# An antibody against an S-protein homolog, mutation by mutation

Our target is an S-protein homolog from the Brassicaceae, the mustard family. The site we are looking at spans several beta strands and their neighboring loops, mixing hydrophobic side chains with charged ones.

Here is the target sequence: MKRLTIFALIILGLCVGDTFGHKNVLMVVNKLNSRVRVHCHSRNDDFKVQILYPHDPPLLWRFGDTFIVGTKINCEFKYGYEWMHSVSFVAYRTSWSDSNQPTNNATWIVEKLGLFLSYNYRTPEFRYRWV

And here is our starting antibody Fv: VH: QVQLVQSGAEVKKPGSSVKVSCKASGGSFREYAFSWVRQAPGQGLEWMGGILLVLGEINYAQKFQGRVTITADESTSTAYMELSSLRSEDTAVYYCARLWEDSSGNIKNYWGRGTLVTVSS VL: DIQMTQSPSTLSASVGDRVTITCRASEGIDITVAWYQQKPGKAPKLLIYKTSTLQSGVPSRFSGSRSGTEFTLTISSLQPDDFATYYCQQGGWDSWTFGGGTKVEIK

Backbone model:
């Protein structure tokens, strides 16, 4: 009884797999009155160039949990005539993850001042100015 | 699979209010935008307003400003639209739609079946 | 404040005809248009988004194009399933503008 109970608890602990609850989400919201060009990549993936128009619904990337330490997603944002305004930065990093959250969400809001971050639905904070 | 389940048809008197629900299943609720669109009998589509849940931002069409209230309840994954001071011309089918853009730039939208609201004097 | 003027309001056509429906935006440089098909008693179905991109599962006889502020939905060879009402739409979650609709009827 007790030996089987301990074994069952260990197996149930492993079988309480919550892989669907620990998804990482990178979002982009365009609040400009013009197109924004978004190009993101990680070490192993090129997310390809995306054009986000004014009023488009949020652009989403979903990616699974990874055991690879230091995973980061770098993004380049551009807008304006001939893409004259730009900024590049680390838009997502695995070290930001909060294990107490079912999903970790980084939402970047594109505005005329620059890029604002709402991490895990917190109040957006200004992070980067256009160059 | 994502499904949007809207509340049932309603019959209302002029001057009253109606609150239509739109329950989403599948996927995370907060990652999406929701829009409300109505269609009177024999008429075209008319946008009423929308909500961007991740930021808690709400926008209303000018025509409905002051009469429409859009809300959401994350614990039940349900979006709501309430229209007050009903008139006979508010008789319509009311749709909710869920919107996002996938990683390839494809626009995804999913529409509820609609809720008939009849306003009779 | 973008207005979408859709024409014609009603169109009579026969199976096999080439059908063209237009929407003119009152202004806008960086706008795109979506096209919807709607049948009686059903929610609108997205056909085309971002002006010219065909939604998955939509037949290739549907196409969208733009010239200046004029946006066009074309059905290259009308099929019996295509008799419906069509709407153009500009905007997204925070502001949508629909055209008035075009009812495509059997001749």
């Amino acid at each position: 009884m007790k030996r089987l109970t301990i074994f069952a608890l260990i197996i149930l602990g492993l079988c309480v797999g919550d892989t669907f609850g620990h998804k990482n989400v990178l979002m982009v919201v365009n609040k400009l009155n013009s197109r924004v060009r978004v190009h993101c990549h990680s070490r192993n993936d090129d997310f390809k160039v995306q054009i986000l128009y004014p009023h488009d619904p949020p652009l989403l990337w979903r990616f699974g949990d990874t055991f690879i330490v230091g995973t980061k997603i770098n993004c380049e944002f551009k807008y304006g005539y001939e893409w004259m305004h730009s900024v590049s930065f680390v838009a997502y990093r695995t070290s930001w993850s909060d294990s107490n959250q079912p999903t970790n969400n980084a939402t970047w809001i594109v505005e005329k001042l620059g890029l604002f971050l709402s991490y895990n639905y917190r109040t957006p904070e200004f992070r980067y100015r256009w160059v | 699979q994502v499904q949007l389940v809207q509340s049932g048809a309603e019959v209302k008197k002029p001057g009253s209010s109606v609150k239509v629900s739109c329950k989403a299943s599948g996927g995370s609720f907060r990652e999406y935008a929701f829009s409300w669109v109505r269609q009177a009998p024999g008429q075209g589509l008319e946008w009423m307003g929308g909500i961007l849940l991740v930021l808690g931002e709400i926008n209303y069409a000018q025509k409905f400003q002051g009469r429409v209230t859009i809300t959401a309840d994350e614990s039940t994954s349900t979006a709501y639209m309430e229209l007050s001071s009903l008139r006979s011309e508010d008789t319509a089918v009311y749709y909710c739609a869920r919107l996002w853009e996938d990683s390839s730039g494809n626009i995804k939208n999913y529409w509820g079946r609609g809720t008939l609201v009849t306003v009779s004097s | 404040d973008i207005q979408m003027t859709q024409s014609p309001s009603t169109l009579s056509a026969s199976v096999g005809d080439r059908v063209t429906i237009t929407c003119r935006a009152s202004e806008g440089i960086d706008i795109t248009v979506a096209w919807y098909q709607q049948k009686p008693g059903k929610a609108p179905k997205l056909l085309i988004y971002k002006t010219s991109t065909l939604q998955s599962g939509v037949p290739s006889r549907f196409s969208g194009s733009r010239s200046g502020t004029e946006f066009t939905l074309t059905i290259s060879s009308l099929q019996p399933d295509d008799f419906a009402t069509y709407y153009c739409q500009q905007g997204g979650w925070d502001s949508w503008t629909f055209g008035g609709g075009t009812k495509v009827e059997i001749k």

Numbering runs sequentially along each chain. Antibody residues are always labeled heavy or light, and all others belong to the target. The structures and binding effects are all model predictions, so experiments might tell a different story.

## Around the target's Tyr53 loop and the adjoining strands

We begin in CDR-L1 with valine in place of light Thr32, which is predicted to improve binding. Both side chains rest against the target's Tyr53. They have nearly the same shape, but valine trades a hydroxyl for a methyl group, which plausibly suits the aromatic ring better. This variant becomes the current lead.

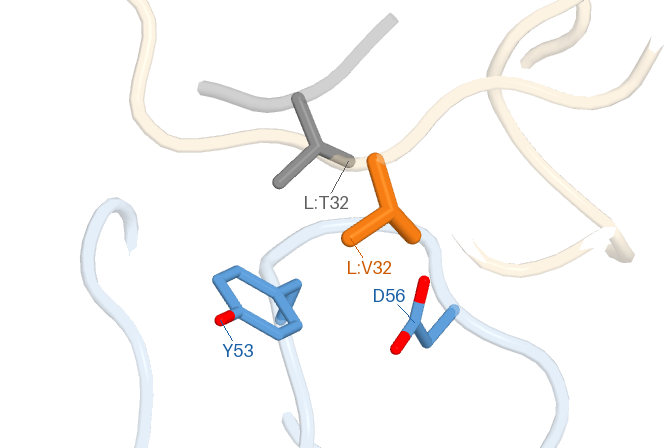
Valine (orange, new) in place of light Thr32 (gray, old), with target Tyr53 and Asp56 (blue). Throughout, dashed lines are the polar contacts of just the one model drawn; a bond that most other predictions lack is treated as absent in the text.

Next come serine in place of heavy Leu55, in CDR-H2, and serine in place of light Gly91, in CDR-L3. Computed binding goes down sharply. In the current lead, the leucine lies against Ile109 and the glycine grazes His55. The variant cannot be placed reliably on the target, so lost hydrophobic contact and crowding at the glycine are only guesses.

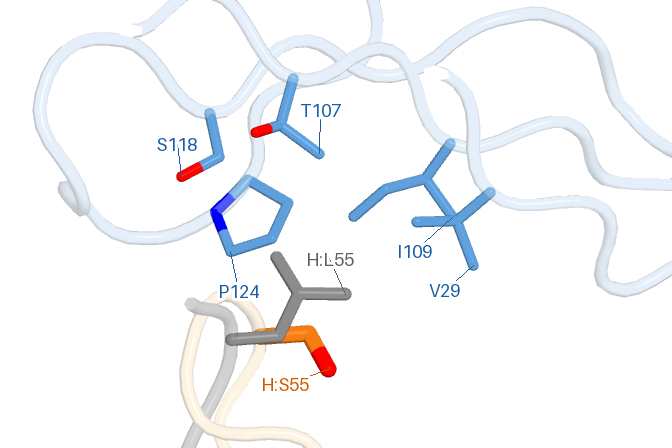
Serine in place of heavy Leu55, with target Val29, Thr107 and Ile109.

Serine in place of heavy Tyr32, in CDR-H1, is predicted to impair binding. The tyrosine only brushes Arg62 in the current lead, and serine makes no lasting contact at all. Some packing appears elsewhere without making up the loss, so the ring may matter more than its faint contact suggests. We keep the tyrosine.

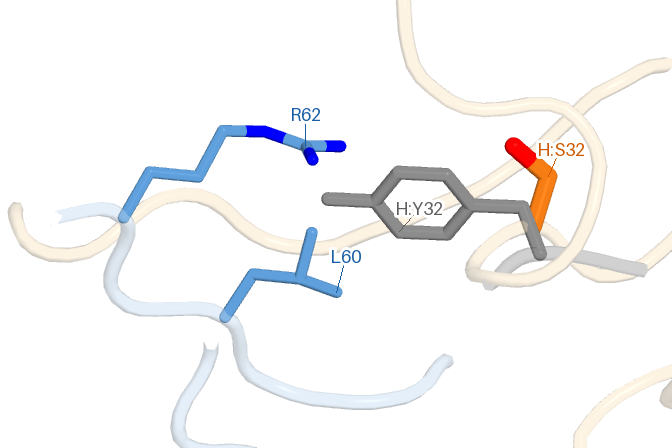
Serine in place of heavy Tyr32, with target Leu60 and Arg62.

Now take histidine in place of heavy Gly105, in CDR-H3, with aspartate in place of light Trp93, in CDR-L3. The pair is predicted to diminish binding greatly. The glycine scarcely reaches the target's Gly13, whereas the tryptophan covers Val29 and Pro58 and hydrogen-bonds to the Asp56 backbone. A small acid seems a poor match for that nonpolar patch, but with two mutations and no dependable structure, we cannot assign blame.

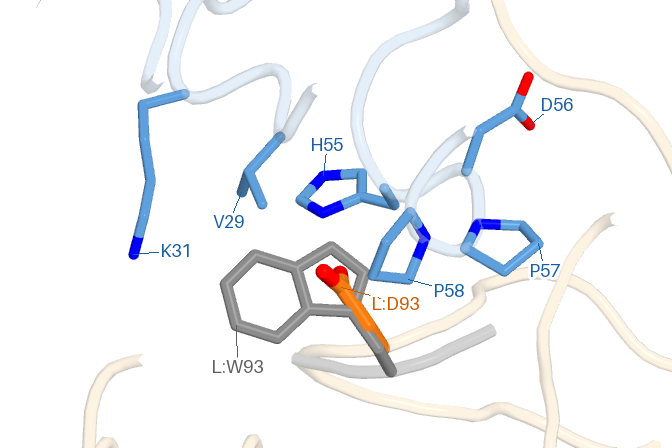
Aspartate in place of light Trp93, with target Val29, Asp56 and Pro58.

With tyrosine in place of light Asp30, in CDR-L1, and phenylalanine in place of light Gly91, computed binding goes down steeply. The aspartate forms a salt bridge with Arg35, which tyrosine cannot supply, and phenylalanine may be too bulky for the glycine's spot near His55. Both ideas are tentative, because the variant's position on the target is uncertain.

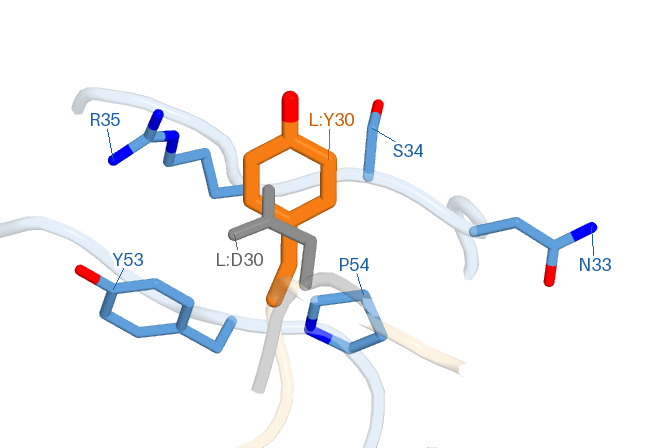
Tyrosine in place of light Asp30, laid onto the earlier design's pose, with target Ser34, Arg35 and Pro54.

Combining serine in place of heavy Tyr32 with threonine in place of light Val32 is predicted to impair binding. The threonine still meets Tyr53, while the serine gives up the glancing contact with Arg62. This agrees with our single mutations, which favor tyrosine and valine at these positions, and the current lead stands.

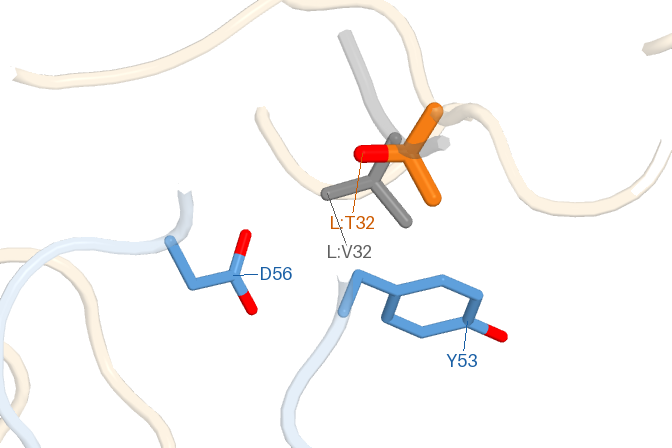
Threonine in place of light Val32, with target Tyr53 and Asp56.

## Along the target's Pro57 to Trp61 stretch and its flanks

Arginine in place of heavy Gly56, in CDR-H2, together with isoleucine in place of heavy Glu101, in CDR-H3, is predicted to boost binding. Neither residue at heavy 56 holds a steady contact here. The glutamate forms a salt bridge with Arg62 in the current lead, although in the starting structure it sits near the like-charged Asp56. Isoleucine nestles against Asp56, Pro57 and Leu59, and its backbone hydrogen-bonds to those of Pro58 and Leu60. A nonpolar side chain may fit better here, though the arginine could also contribute. We carry both mutations forward.

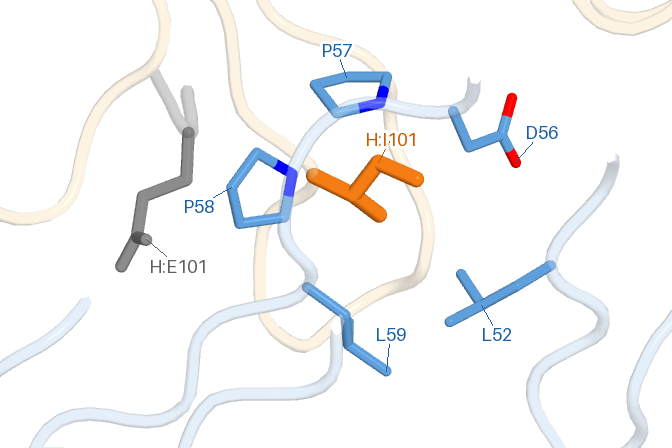
Isoleucine in place of heavy Glu101, the old binder laid onto the new pose, with target Asp56, Pro57, Pro58 and Leu59.

With proline in place of heavy Ser103, in CDR-H3, and glutamine in place of light Asp94, in CDR-L3, computed binding goes down. Proline keeps the backbone hydrogen bond to Gln50 and adds contact with Trp61, while glutamine hydrogen-bonds to His55 just as aspartate does. The contacts do not explain this loss.

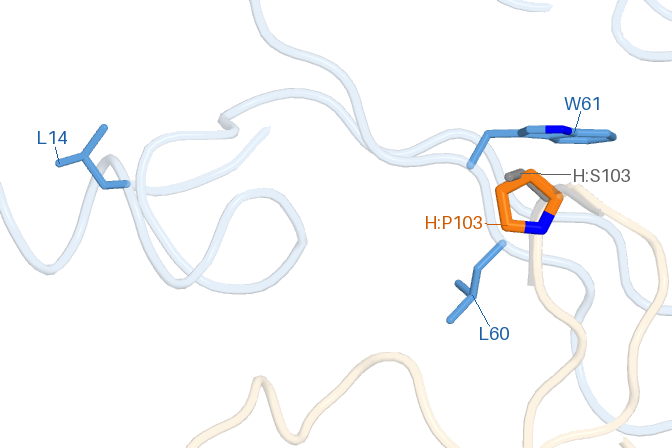
Proline in place of heavy Ser103, with target Leu14, Leu60 and Trp61.

Proline in place of heavy Leu55, paired with glutamate in place of light Gly92 in CDR-L3, is predicted to impair binding severely. Proline still reaches Ile109 and adds Lys31, but heavy Leu52 lets go of Val29, and heavy Val54 of Met27. Where the glycine skims His55, glutamate presses against it and brings a negative charge close to Asp56. A distorted CDR-H2, charge repulsion or both could be responsible.

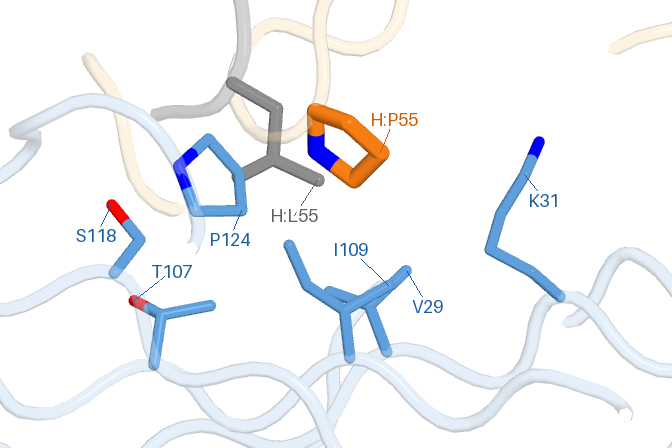
Proline in place of heavy Leu55, with target Val29, Lys31 and Ile109.

Consider valine in place of heavy Glu57, in CDR-H2, with lysine in place of heavy Ile101. Computed binding goes down a long way. Valine forfeits the salt bridge to Lys31. Lysine keeps the backbone pairing and gains a salt bridge to Asp56 and a hydrogen bond to the Ile51 backbone. Meanwhile, light Lys50 loses its own bond to Ile51, and light Val32 leaves Tyr53. The new lysine may be displacing light-chain contacts, though we cannot separate that from the lost salt bridge.

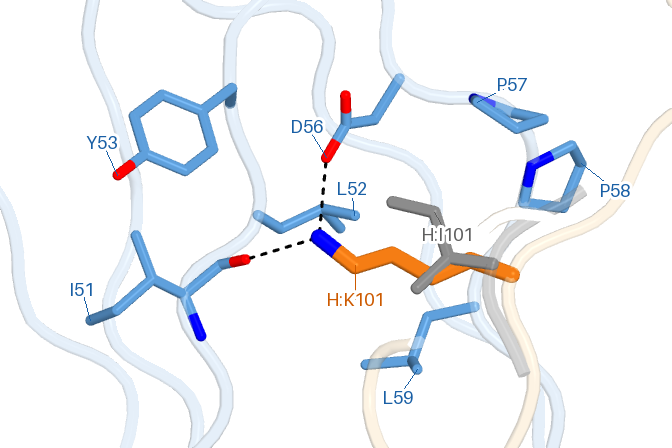
Lysine in place of heavy Ile101, with target Ile51, Leu52, Asp56 and Leu59.

Proline in place of heavy Ala33, in CDR-H1, with tryptophan in place of heavy Ile107, in CDR-H3, is predicted to improve binding. The old side chains hardly reach the target. Now the proline settles against Pro58 and the tryptophan against Pro57, and aromatic rings often make good partners for proline. Hydrogen bonds also appear from heavy Ser28 to Arg62, heavy Glu31 to Asn105, and heavy Arg56 to the Tyr121 backbone, although heavy Leu52 and heavy Val54 lose some packing. Fuller coverage of the target's prolines is a likely explanation, and both mutations join the current lead.

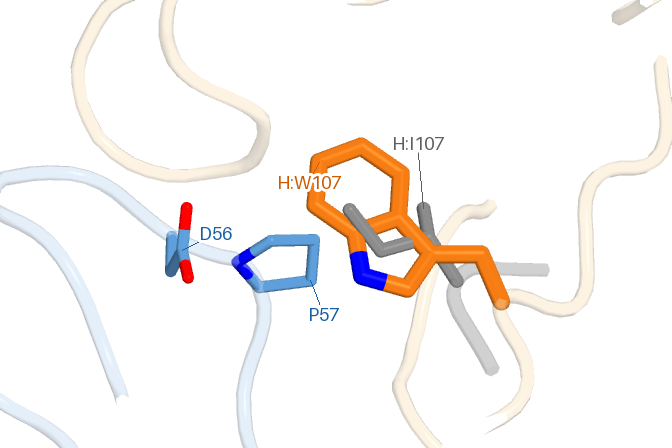
Tryptophan in place of heavy Ile107, with target Asp56 and Pro57.

## CDR-H3 and its neighbors, near the target's Gln50 and Pro57

Histidine in place of heavy Ser104 leaves computed binding about the same. Either residue only grazes Gln50, which suggests that this position lies at the fringe of the interface. We stay with serine.

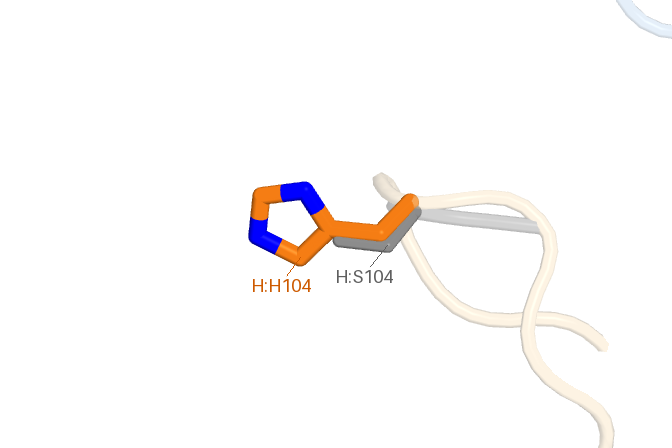
Histidine in place of heavy Ser104, with no target residue near enough to be drawn.

Valine in place of heavy Leu99, with threonine in place of light Gln90 in CDR-L3, is predicted to make little difference to binding. Valine preserves the contact with Pro57, while threonine drops a hydrogen bond to the Pro54 backbone. Light Trp93 loses some packing, but heavy Ile101 gains contact with Asp56 and heavy Ser103 with Gln50, perhaps balancing things out. The current lead is unchanged.

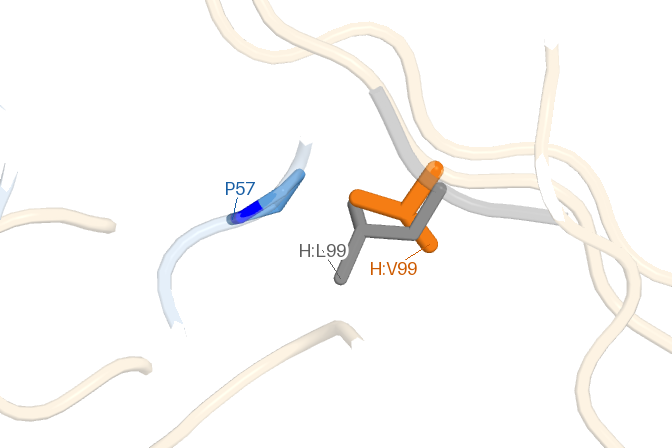
Valine in place of heavy Leu99, with target Pro57.

Isoleucine in place of heavy Val54, in CDR-H2, with arginine in place of heavy Ile101, is predicted to diminish binding. The new isoleucine keeps Met27 and Tyr121 and adds Asn105. Arginine forms a salt bridge with Asp56 and hydrogen-bonds to Gln50 and the Ile51 backbone. Yet Leu60 loses both its packing with heavy Trp100 and its backbone bond with heavy Ser103, so the added polar contacts may come at the expense of the loop's fit.

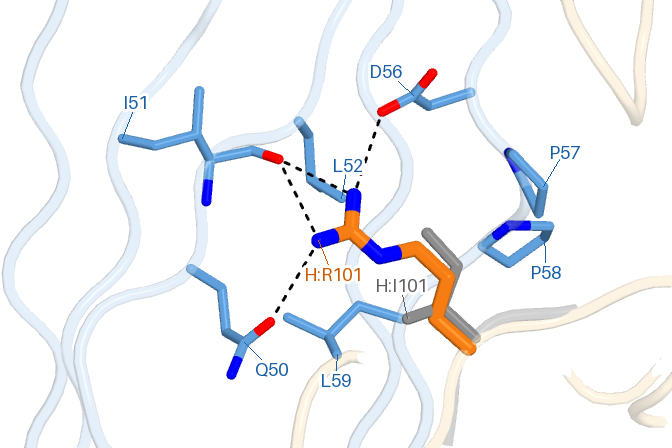
Arginine in place of heavy Ile101, with target Gln50, Ile51, Asp56 and Leu59.

## The interface as a whole

Our best design carries light Val32, heavy Pro33, heavy Arg56, heavy Ile101 and heavy Trp107. Its predicted binding is far better than that of the starting antibody, and its interface is modelled with confidence.

Here is its sequence: VH: QVQLVQSGAEVKKPGSSVKVSCKASGGSFREYPFSWVRQAPGQGLEWMGGILLVLREINYAQKFQGRVTITADESTSTAYMELSSLRSEDTAVYYCARLWIDSSGNWKNYWGRGTLVTVSS VL: DIQMTQSPSTLSASVGDRVTITCRASEGIDIVVAWYQQKPGKAPKLLIYKTSTLQSGVPSRFSGSRSGTEFTLTISSLQPDDFATYYCQQGGWDSWTFGGGTKVEIK

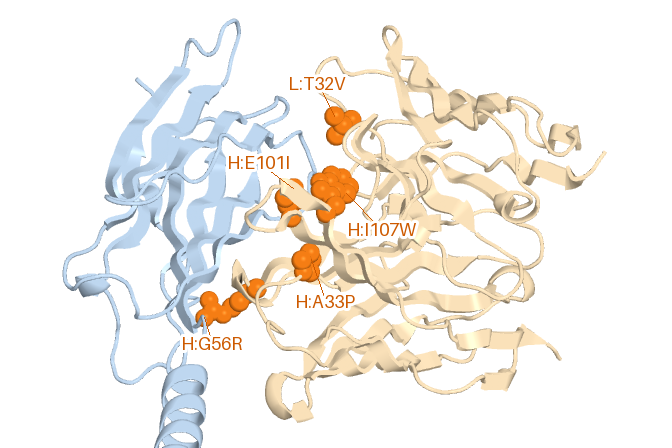
The final complex, with the target pale blue, the antibody pale orange and the side chains that differ from the start as orange spheres.

So what does this target want? The predictions favor nonpolar coverage of its Tyr53 to Leu60 stretch: light Val32 on Tyr53, heavy Trp107 on Pro57, heavy Pro33 on Pro58, and heavy Ile101 on Pro57 and Leu59, with its backbone paired to the target's. They also favor an aromatic ring at heavy 32, beside Leu60 and Arg62. Of these, only light Val32 and heavy Tyr32 are supported by single mutations.

Around that core, paired mutations suggest keeping hydrophobic heavy Leu55 and light Trp93, the acids at light 30 and heavy 57 facing Arg35 and Lys31, and the glycines at light 91 and 92. The predictions lean against shrinking those hydrophobic side chains, adding an acid near Asp56, or placing either charge at heavy 101, even when it makes a salt bridge.